Binder mutations against an acyl carrier protein

The target is an acyl carrier protein from unclassified Acidobacteriota.

Target sequence: MNADEIRTAIRKSVNRITGVAADDIRDTSSYRDDLGLDSLSMLELTVDIEYAFKIKVPEERLATIKTVNDTIQLVQEFLPAQA

Starting binder: SNGDFQRRVERVLDEQIDLIEEVFRRGGSREEVEQELERIERALERFKEFGADRRILESFLERFRRVARRYRLDGEVREVVAEIQERFERIVRQ

The two are predicted to dock like this:
């Protein structure tokens, strides 16, 4: 799974949750500071991502996510290796 | 784990009860109340879809009803709260 596919899924989820246009959501965007997600919205996002990619991420790792780029890297870490 | 998910749902819903209570206490507008409750509604649908425990969702409803009764809400706010509370109940009942 390449970063573009993961980015697209994140943008779709954030757009659904916040209404922010997908094109305005950048890898450097902070969920809290730039996009206005609170604890409720962050849980929604993590649920969407775990479902979309069929992964389970430990809570302590989810707590470290601050930006879109953080999320891309975390998803890549938990996806099965690609041959 | 599933237990981690259930605890996270319970924690964020408790947080939402506190936040909406503060909005009621300070006399938040109909628009503000509607926006906050619709955010909660969207999240409830998603949590239910992904297996949130019915007891946790029912506990949220009970606490929400209690908070909504505690404050003297003006007519517009009261109408929005009643409408959206009914939508919460439908989500949890399913």
């Amino acid at each position: 799974m390449n970063a573009d596919e993961i980015r697209t899924a994140i943008r779709k989820s954030v757009n659904r949750i916040t209404g922010v246009a997908a094109d305005d959501i950048r890898d450097t965007s902070s969920y809290r500071d730039d996009l206005g997600l609170d604890s409720l919205s962050m849980l929604e996002l993590t649920v969407d991502i775990e479902y979309a990619f069929k992964i389970k991420v430990p809570e302590e790792r989810l707590a470290t996510i601050k930006t879109v780029n953080d999320t891309i890297q975390l998803v890549q870490e938990f996806l099965p290796a690609q041959a | 784990s599933n237990g981690d998910f259930q605890r996270r749902v319970e924690r964020v819903l408790d947080e939402q009860i506190d936040l909406i209570e503060e909005v009621f206490r300070r006399g938040g507008s109909r628009e503000e109340v509607e926006q906050e409750l619709e955010r909660i509604e969207r999240a409830l649908e998603r949590f239910k879809e992904f297996g949130a425990d019915r007891r946790i969702l029912e506990s949220f409803l009970e606490r929400f009803r209690r908070v909504a009764r505690r404050y003297r809400l003006d007519g517009e706010v009261r109408e929005v709260v009643a409408e959206i509370q009914e939508r919460f109940e439908r989500i949890v009942r399913q």

All structures and binding outcomes here come from computer predictions, not measurements.

The starting binder is the initial template, the design that a variant is built on and compared with. The first design puts glutamate in place of the binder's Arg7, a helix 1 residue with no steady target contact. The predicted effect on binding is negligible. Glu7 also makes no steady contact, which probably explains why reversing the charge matters so little. The template keeps Arg7.

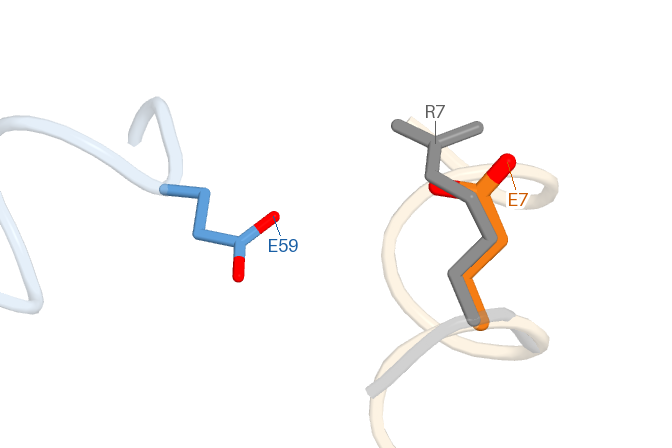
Glutamate in place of Arg7 near the target's Glu59, with the old side chain gray, the new one orange and target residues blue. Dashes in these pictures mark polar contacts in a single prediction; the text follows the consensus of the predictions, so the two can differ.

Next comes glutamine in place of Arg39, which forms a salt bridge from helix 2 to the target's Asp38. This variant is predicted to be a much weaker binder than the template. Gln39 only grazes the target's Leu40, so the likely cost is leaving Asp38 without its partner. The mutation is dropped.

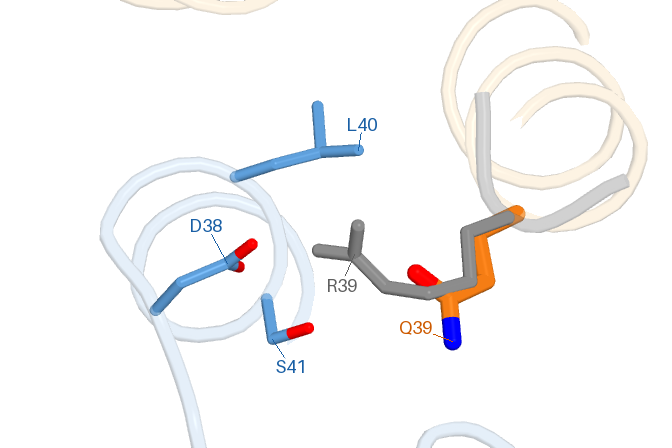
Glutamine in place of Arg39, with the target's Asp38, Leu40 and Ser41.

Another helix 2 design has tyrosine in place of Arg42, which pairs with the target's Glu44 but sits near its positive Arg16. I'd call this a heavy loss for predicted binding. The pose shifts, Tyr42 lies against the target's Val47, Glu50 and Tyr51, and the binder's Phe5 and Arg8 each lose a contact. The ring's packing apparently cannot repay the lost salt bridge and the displacement. Arg42 stays.

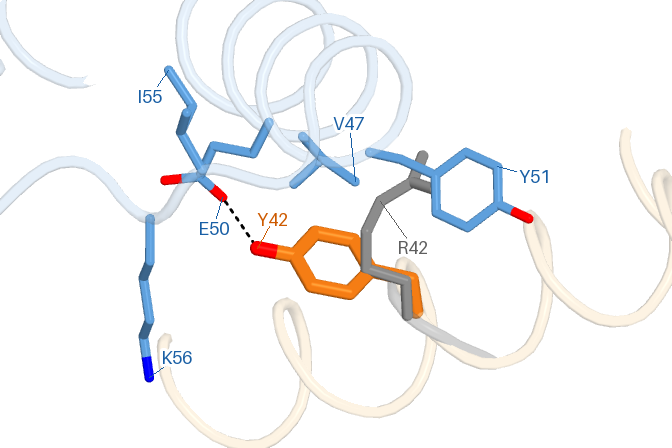
Tyrosine in place of Arg42 by the target's Val47, Glu50 and Tyr51, with the old binder overlaid on the new pose.

The next design combines tyrosine in place of Arg42 with arginine in place of Val12, a helix 1 residue resting on the target's Ser39, Leu40 and Leu43. With both applied, predicted binding goes down. The binder docks differently: Arg12 pairs with the target's Glu44 and Asp48, near its Arg16, while Tyr42 packs as in the previous design and hydrogen bonds to Glu50. The new salt bridges may offset some of the tyrosine's cost, but neither mutation is kept.

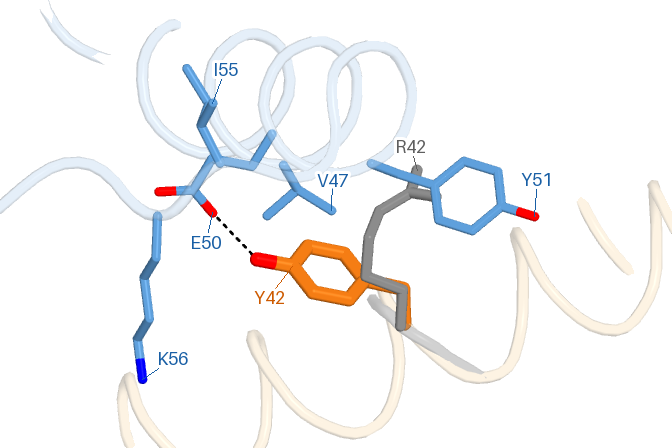
Tyrosine in place of Arg42 in the double mutant, by the target's Val47, Glu50 and Tyr51, with the old binder overlaid on the new pose.

Leucine goes in place of Arg46, which bridges from helix 2 to the target's Asp48 and lies near its Arg16. With this mutation, the binder is expected to hold the target about as before. Leu46 packs against the target's Glu44 and Val47. Added packing and relief from charge repulsion plausibly balance the lost salt bridge. The template is unchanged.

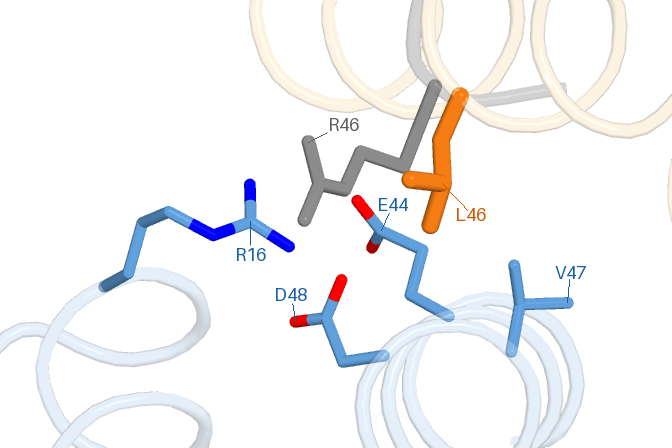
Leucine in place of Arg46, with the target's Arg16, Glu44, Val47 and Asp48.

On helix 1, methionine goes in place of Gln16, which leans on the target's Leu40. The prediction is favorable. Met16 touches both Leu40 and Glu44 of the target, and a flexible nonpolar chain probably suits that leucine better than an amide does. The pose shifts too: the binder's Asp4 moves away from the target's Glu59 to pair with Lys56, and Phe5 reaches the target's Tyr51, although Arg8 loses its hydrogen bond to Thr46. This design becomes the template.

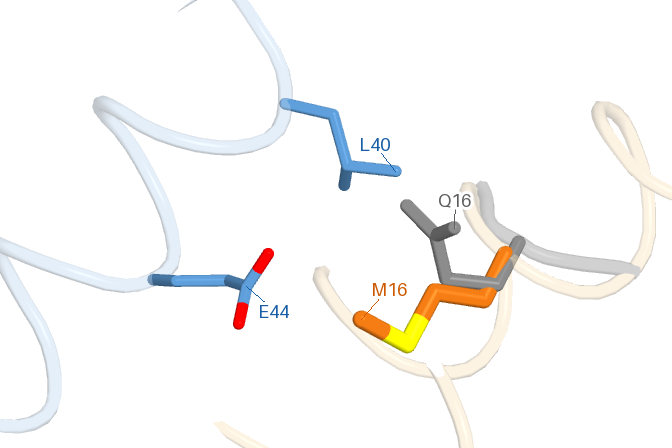
Methionine in place of Gln16 by the target's Leu40 and Glu44, with the old binder overlaid on the new pose.

Three helix 2 mutations come together: serine in place of Arg39, asparagine in place of Arg46 and leucine in place of Phe50. In the template, Arg39 bridges to the target's Asp38 and Glu44, Arg46 to its Glu44 and Asp48, and Phe50 rests on its Asp48 and Tyr51. The variant is a stronger predicted binder. Ser39 hydrogen bonds to the target's Asp38, Asn46 to its Glu44 and Asp48, and Leu50 stays on its Tyr51. The binder's Met16 trades the target's Glu44 for Leu43. Smaller side chains may let the helices settle while still serving the acidic groups, which Gln39 did not do. No single mutation can be credited, and all three enter the template.

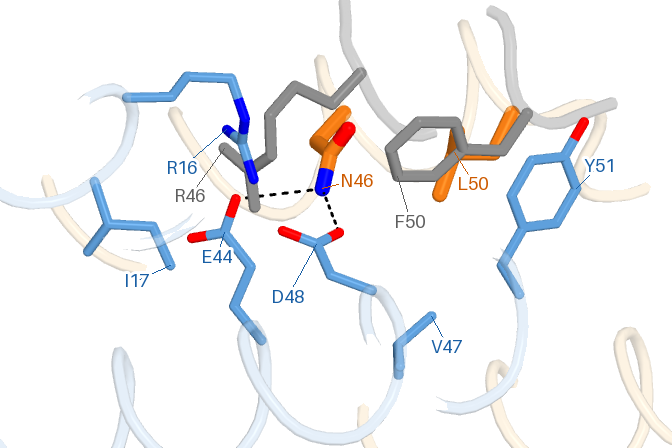
Asparagine in place of Arg46 and leucine in place of Phe50, with the target's Arg16, Glu44, Asp48 and Tyr51.

The following design has methionine in place of Glu15, arginine in place of Met16 and valine in place of Leu50. The old residues touch the target's Leu43, its Leu40 and Leu43, and its Tyr51, respectively. I'd count the set as a loss for predicted binding. In a different pose, Met15 lies on the target's Val47 and Tyr51, the binder's Arg16 pairs with the target's Glu50, and Val50 hardly reaches the target. A charge facing the two leucines could drive this rearrangement, but that is not tested alone. The set is discarded.

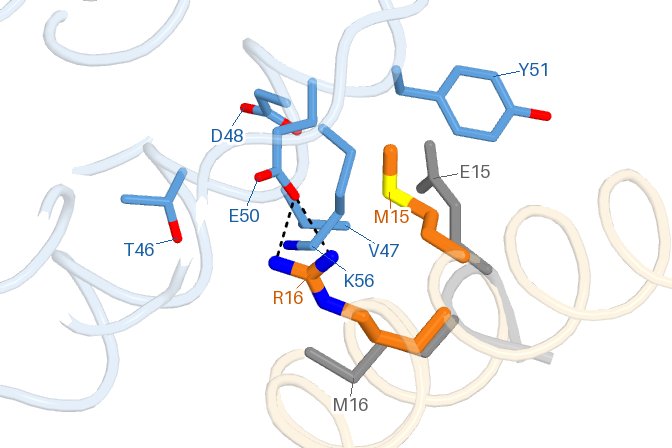
Arginine in place of Met16 and methionine in place of Glu15 by the target's Val47, Glu50 and Tyr51, with the old binder overlaid on the new pose.

Leucine goes in place of Val23, a helix 1 residue without a steady target contact. If this is applied, modelled binding stays flat. Leu23 does not engage the target either, so the position seems to lie outside the interface. Val23 remains.

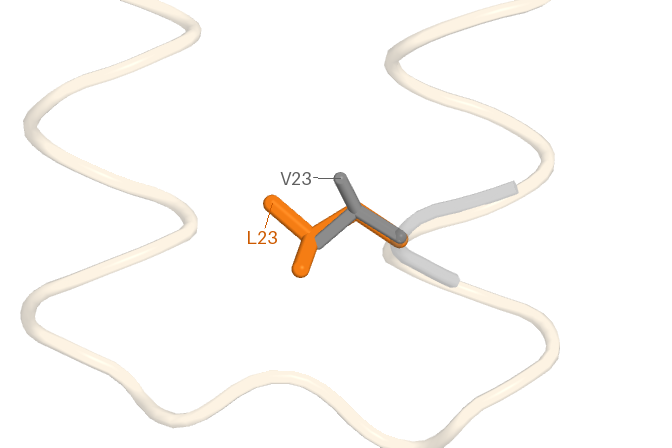
Leucine in place of Val23, with no target residue close enough to draw.

One turn back along the helix, isoleucine goes in place of Leu19, which sits against the target's Ser39 and Leu40. The resulting binder is predicted to bind much as before. Ile19 loses the serine contact but keeps the leucine, suggesting that nonpolar cover of Leu40 is what counts here. The template retains Leu19.

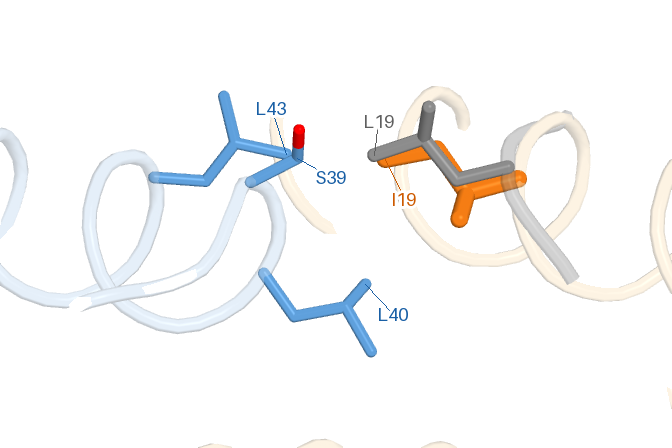
Isoleucine in place of Leu19, with the target's Ser39, Leu40 and Leu43.

Next is leucine in place of Met16, which spans the target's Leu40 and Leu43. The predicted effect is strongly unfavorable. No reliable docked arrangement emerges, so there are no contacts to interpret. Being nonpolar is apparently not enough, and methionine's longer, unbranched chain may fit where leucine cannot. Met16 stays.

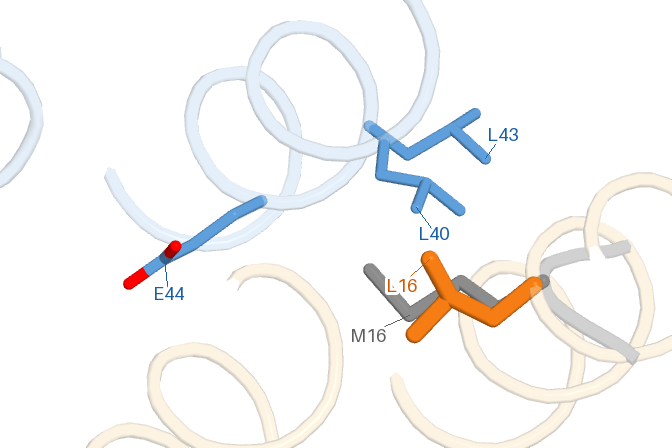
Leucine in place of Met16, overlaid on the template's pose, with the target's Leu40, Leu43 and Glu44.

A helix 1 design has lysine in place of Arg8 and histidine in place of Arg11. Arg8 pairs with the target's Glu50 and hydrogen bonds to the backbone of its Val57, while Arg11 pairs with its Glu59. This variant is predicted to bind far more weakly than the template. Its placement on the target is uncertain. Lysine offers fewer hydrogen bonding directions than arginine, and histidine is shorter and mostly neutral, so either could be responsible. Both arginines stay.

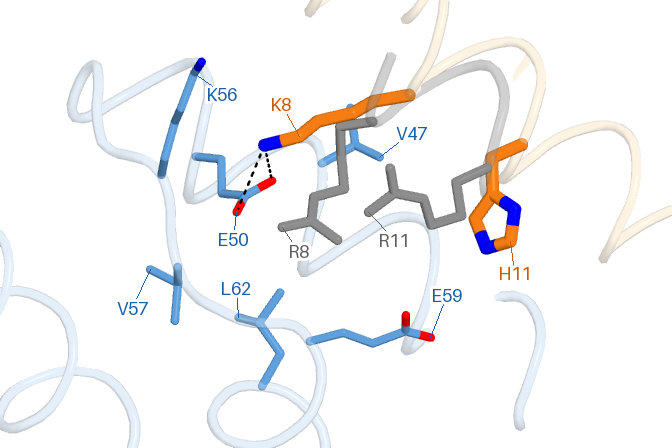
Lysine in place of Arg8 and histidine in place of Arg11, with the target's Glu50, Val57 and Glu59.

Isoleucine in place of Met16 comes with tyrosine in place of Leu19 and tyrosine in place of Leu50. The first two positions share the target's Leu40, and the third meets its Tyr51. I'd rate the combination a step down in predicted binding. Tyr50 adds packing on the target's Val47 and a hydrogen bond to Asp48, but Ile16 and Tyr19 touch only Leu40, and the binder's Arg42 and Phe47 each lose a contact. Poorer fit around the target's leucines may outweigh the additions. None is carried forward.

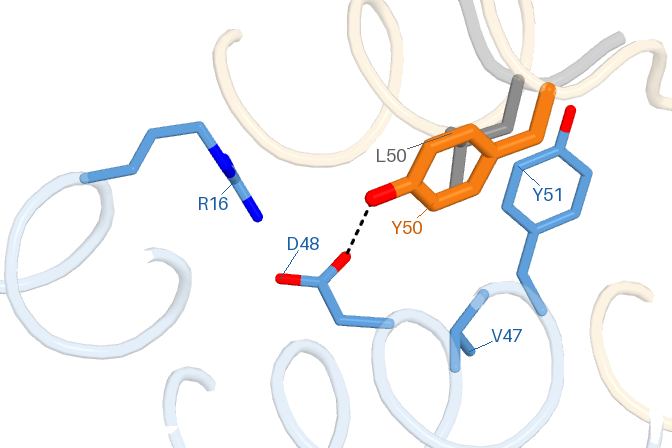
Tyrosine in place of Leu50, with the target's Val47, Asp48 and Tyr51.

Another design has asparagine in place of Asp4, tyrosine in place of Arg8 and lysine in place of Arg11. The originals form salt bridges with the target's Lys56, Glu50 and Glu59, respectively. With these applied, predicted binding falls sharply. The model cannot place the binder with confidence. Removing two charges and shortening a third side chain probably undoes this charge network, though the individual costs are unknown. The template stands.

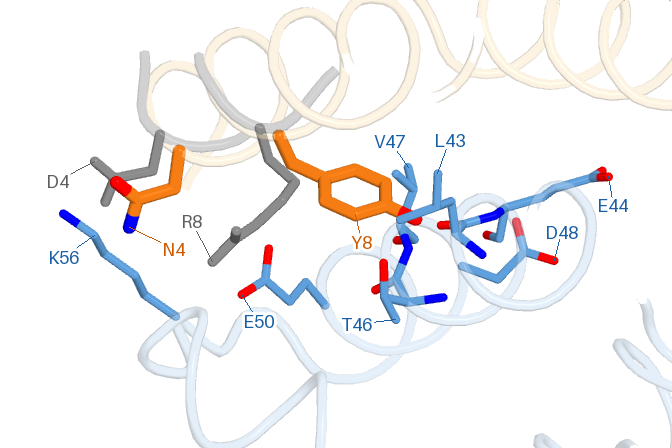
Tyrosine in place of Arg8 and asparagine in place of Asp4, overlaid on the template's pose, with the target's Glu50 and Lys56.

On helix 2, aspartate goes in place of Glu36, and tyrosine in place of Arg42. Glu36 touches the target's Leu40 near its acidic Asp38, while Arg42 now contacts its Ile17, Ser41 and Glu44. With this pair, the binder is expected to bind much more loosely. Asp36 preserves the charge repulsion, Tyr42 lies on the target's Arg16 and Asp48, and the binder's Asp4 and Arg8 lose their links to Lys56 and Val57. The earlier single mutation makes tyrosine the likelier cause. Both are dropped.

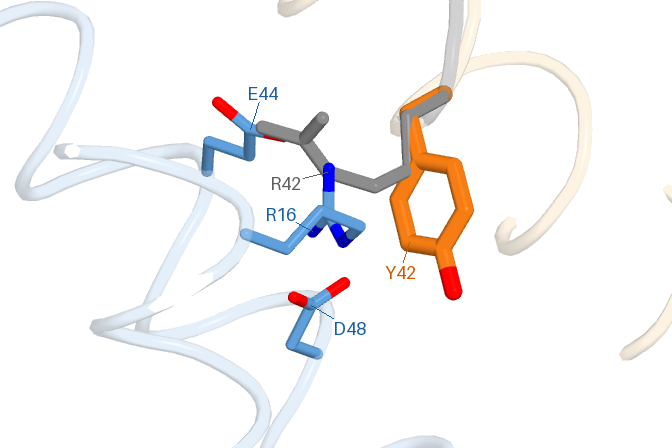
Tyrosine in place of Arg42 by the target's Arg16, Glu44 and Asp48, with the old binder overlaid on the new pose.

The next design has aspartate in place of Arg8, asparagine in place of Glu36 and leucine in place of Arg42, residues that face the target's Glu50, Leu40 and Glu44, respectively. The prediction is very unfavorable. Asp8 sits near the like-charged Glu50 and pairs with the target's Lys56, which Asp4 loses. Asn36 still touches the target's Leu40, but Leu42 only brushes its Ile17 and Glu44. Losing both arginine salt bridges probably swamps any benefit of a neutral position 36. The template is unchanged.

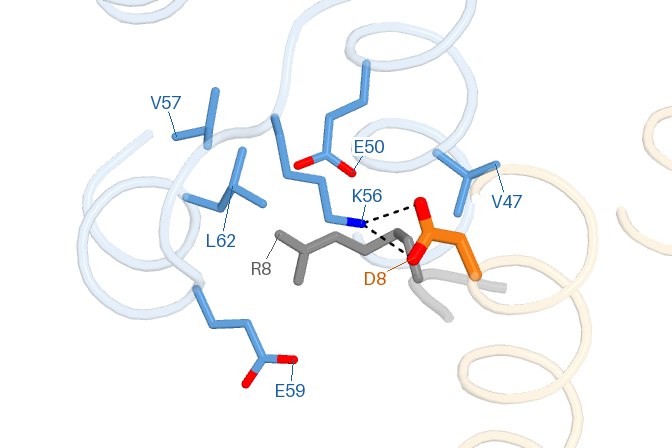
Aspartate in place of Arg8, with the target's Glu50, Lys56 and Val57.

Three acidic binder residues change together, with leucine in place of Asp4, serine in place of Glu15 and leucine in place of Glu36. Asp4 pairs with the target's Lys56, whereas the glutamates lie near its like-charged Glu59 and Asp38. This variant is a far weaker predicted binder. It docks in another orientation, with Leu4 making no steady contact, Ser15 bonded to the target's Glu44 and Leu36 on its Tyr51. Losing the Lys56 anchor may contribute, but the cause cannot be isolated. None is kept.

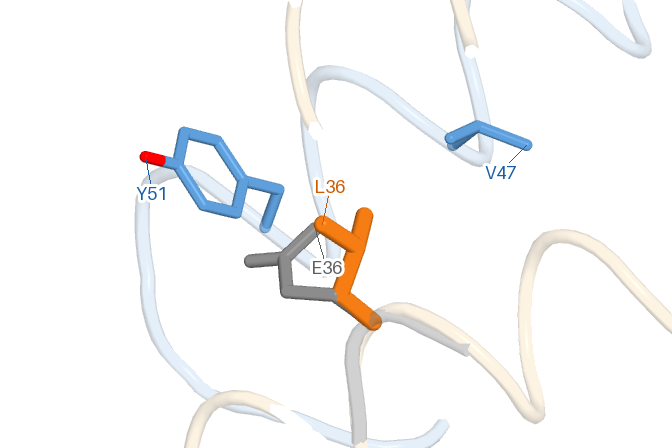
Leucine in place of Glu36 by the target's Val47 and Tyr51, with the old binder overlaid on the new pose.

Asparagine in place of Leu19 is combined with valine in place of Glu36 and asparagine in place of the binder's Ser39. All three originals touch the target's Leu40, and the serine also bonds to its Asp38. I'd call this a large setback for predicted binding. There is no dependable pose to inspect. A polar residue at 19 or a bulkier one at 39 might spoil the fit around Leu40. The mutations are discarded.

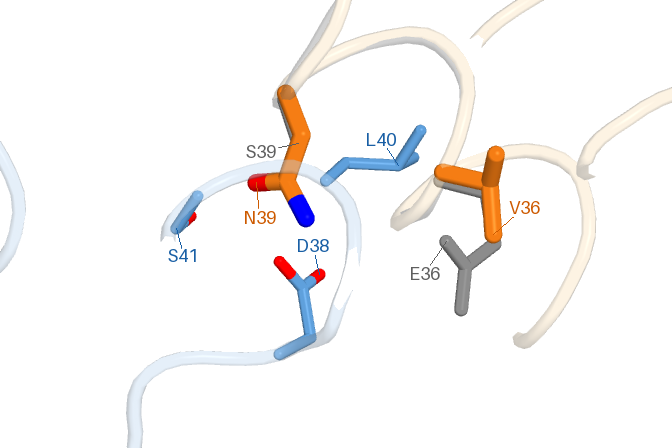
Asparagine in place of Ser39 and valine in place of Glu36, overlaid on the template's pose, with the target's Asp38, Leu40 and Ser41.

Glutamine in place of Glu15 is paired with alanine in place of Glu36. These glutamates pack on the target's Leu43 and Leu40, close to its acidic Glu59 and Asp38. With both mutations applied, predicted binding goes up. Gln15 keeps the Leu43 contact and hydrogen bonds to Glu59, while Ala36 only skims Leu40. The likely benefit is removing two repulsions while leaving the salt bridges intact, though each mutation's share is unknown. Both are adopted.

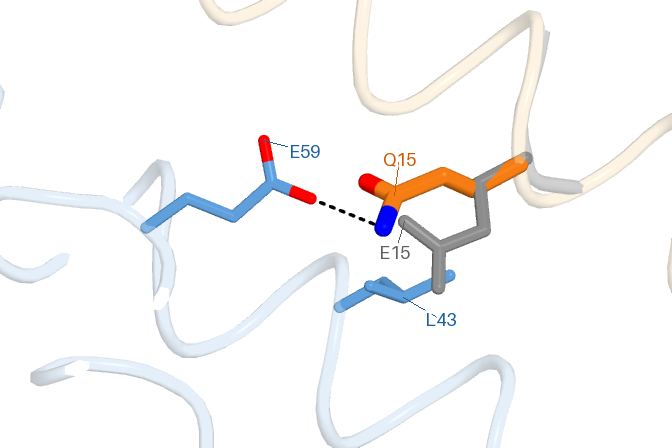
Glutamine in place of Glu15, with the target's Leu43 and Glu59.

This last template is the best design overall, with a confidently modelled interface and far better predicted binding than the start. It carries Gln15, Met16, Ala36, Ser39, Asn46 and Leu50.

Final binder: SNGDFQRRVERVLDQMIDLIEEVFRRGGSREEVEQALESIERALENFKELGADRRILESFLERFRRVARRYRLDGEVREVVAEIQERFERIVRQ

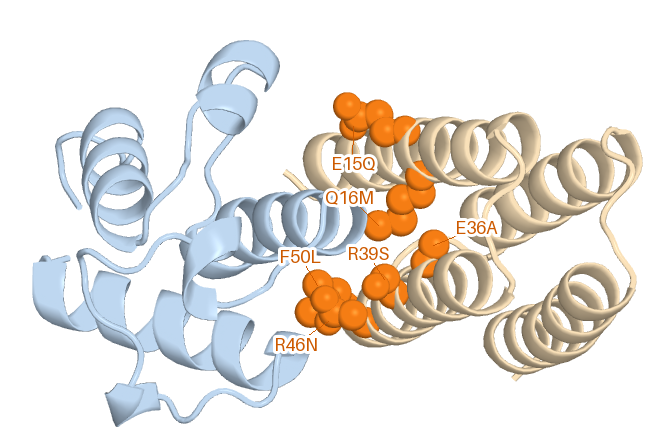
The final complex, with the target pale blue, the binder pale orange and side chains that differ from the start as orange spheres.

The predictions favor nonpolar cover for the target's Leu40, Leu43, Val47 and Tyr51, supplied by the binder's Phe5, Val12, Met16, Leu19, Ile40, Phe47 and Leu50. Position 16 does best with methionine, while position 19 accepts leucine or isoleucine. Around that core, they favor the binder's Asp4, Arg8 and Arg11 opposite the target's Lys56, Glu50 and Glu59. Neutral hydrogen bonding residues suit the other acidic contacts: the binder's Gln15 for the target's Glu59, Ser39 for its Asp38, and Asn46 for its Glu44 and Asp48.

The predictions argue against keeping glutamates at binder positions 15 and 36, leaving the target's Asp38 unpartnered, or putting a branched or charged side chain at binder position 16, although several of these lessons rest on combined mutations. They also favor retaining the binder's Arg42: it is not among the final model's listed contacts, but every design that replaces it is predicted to bind more weakly.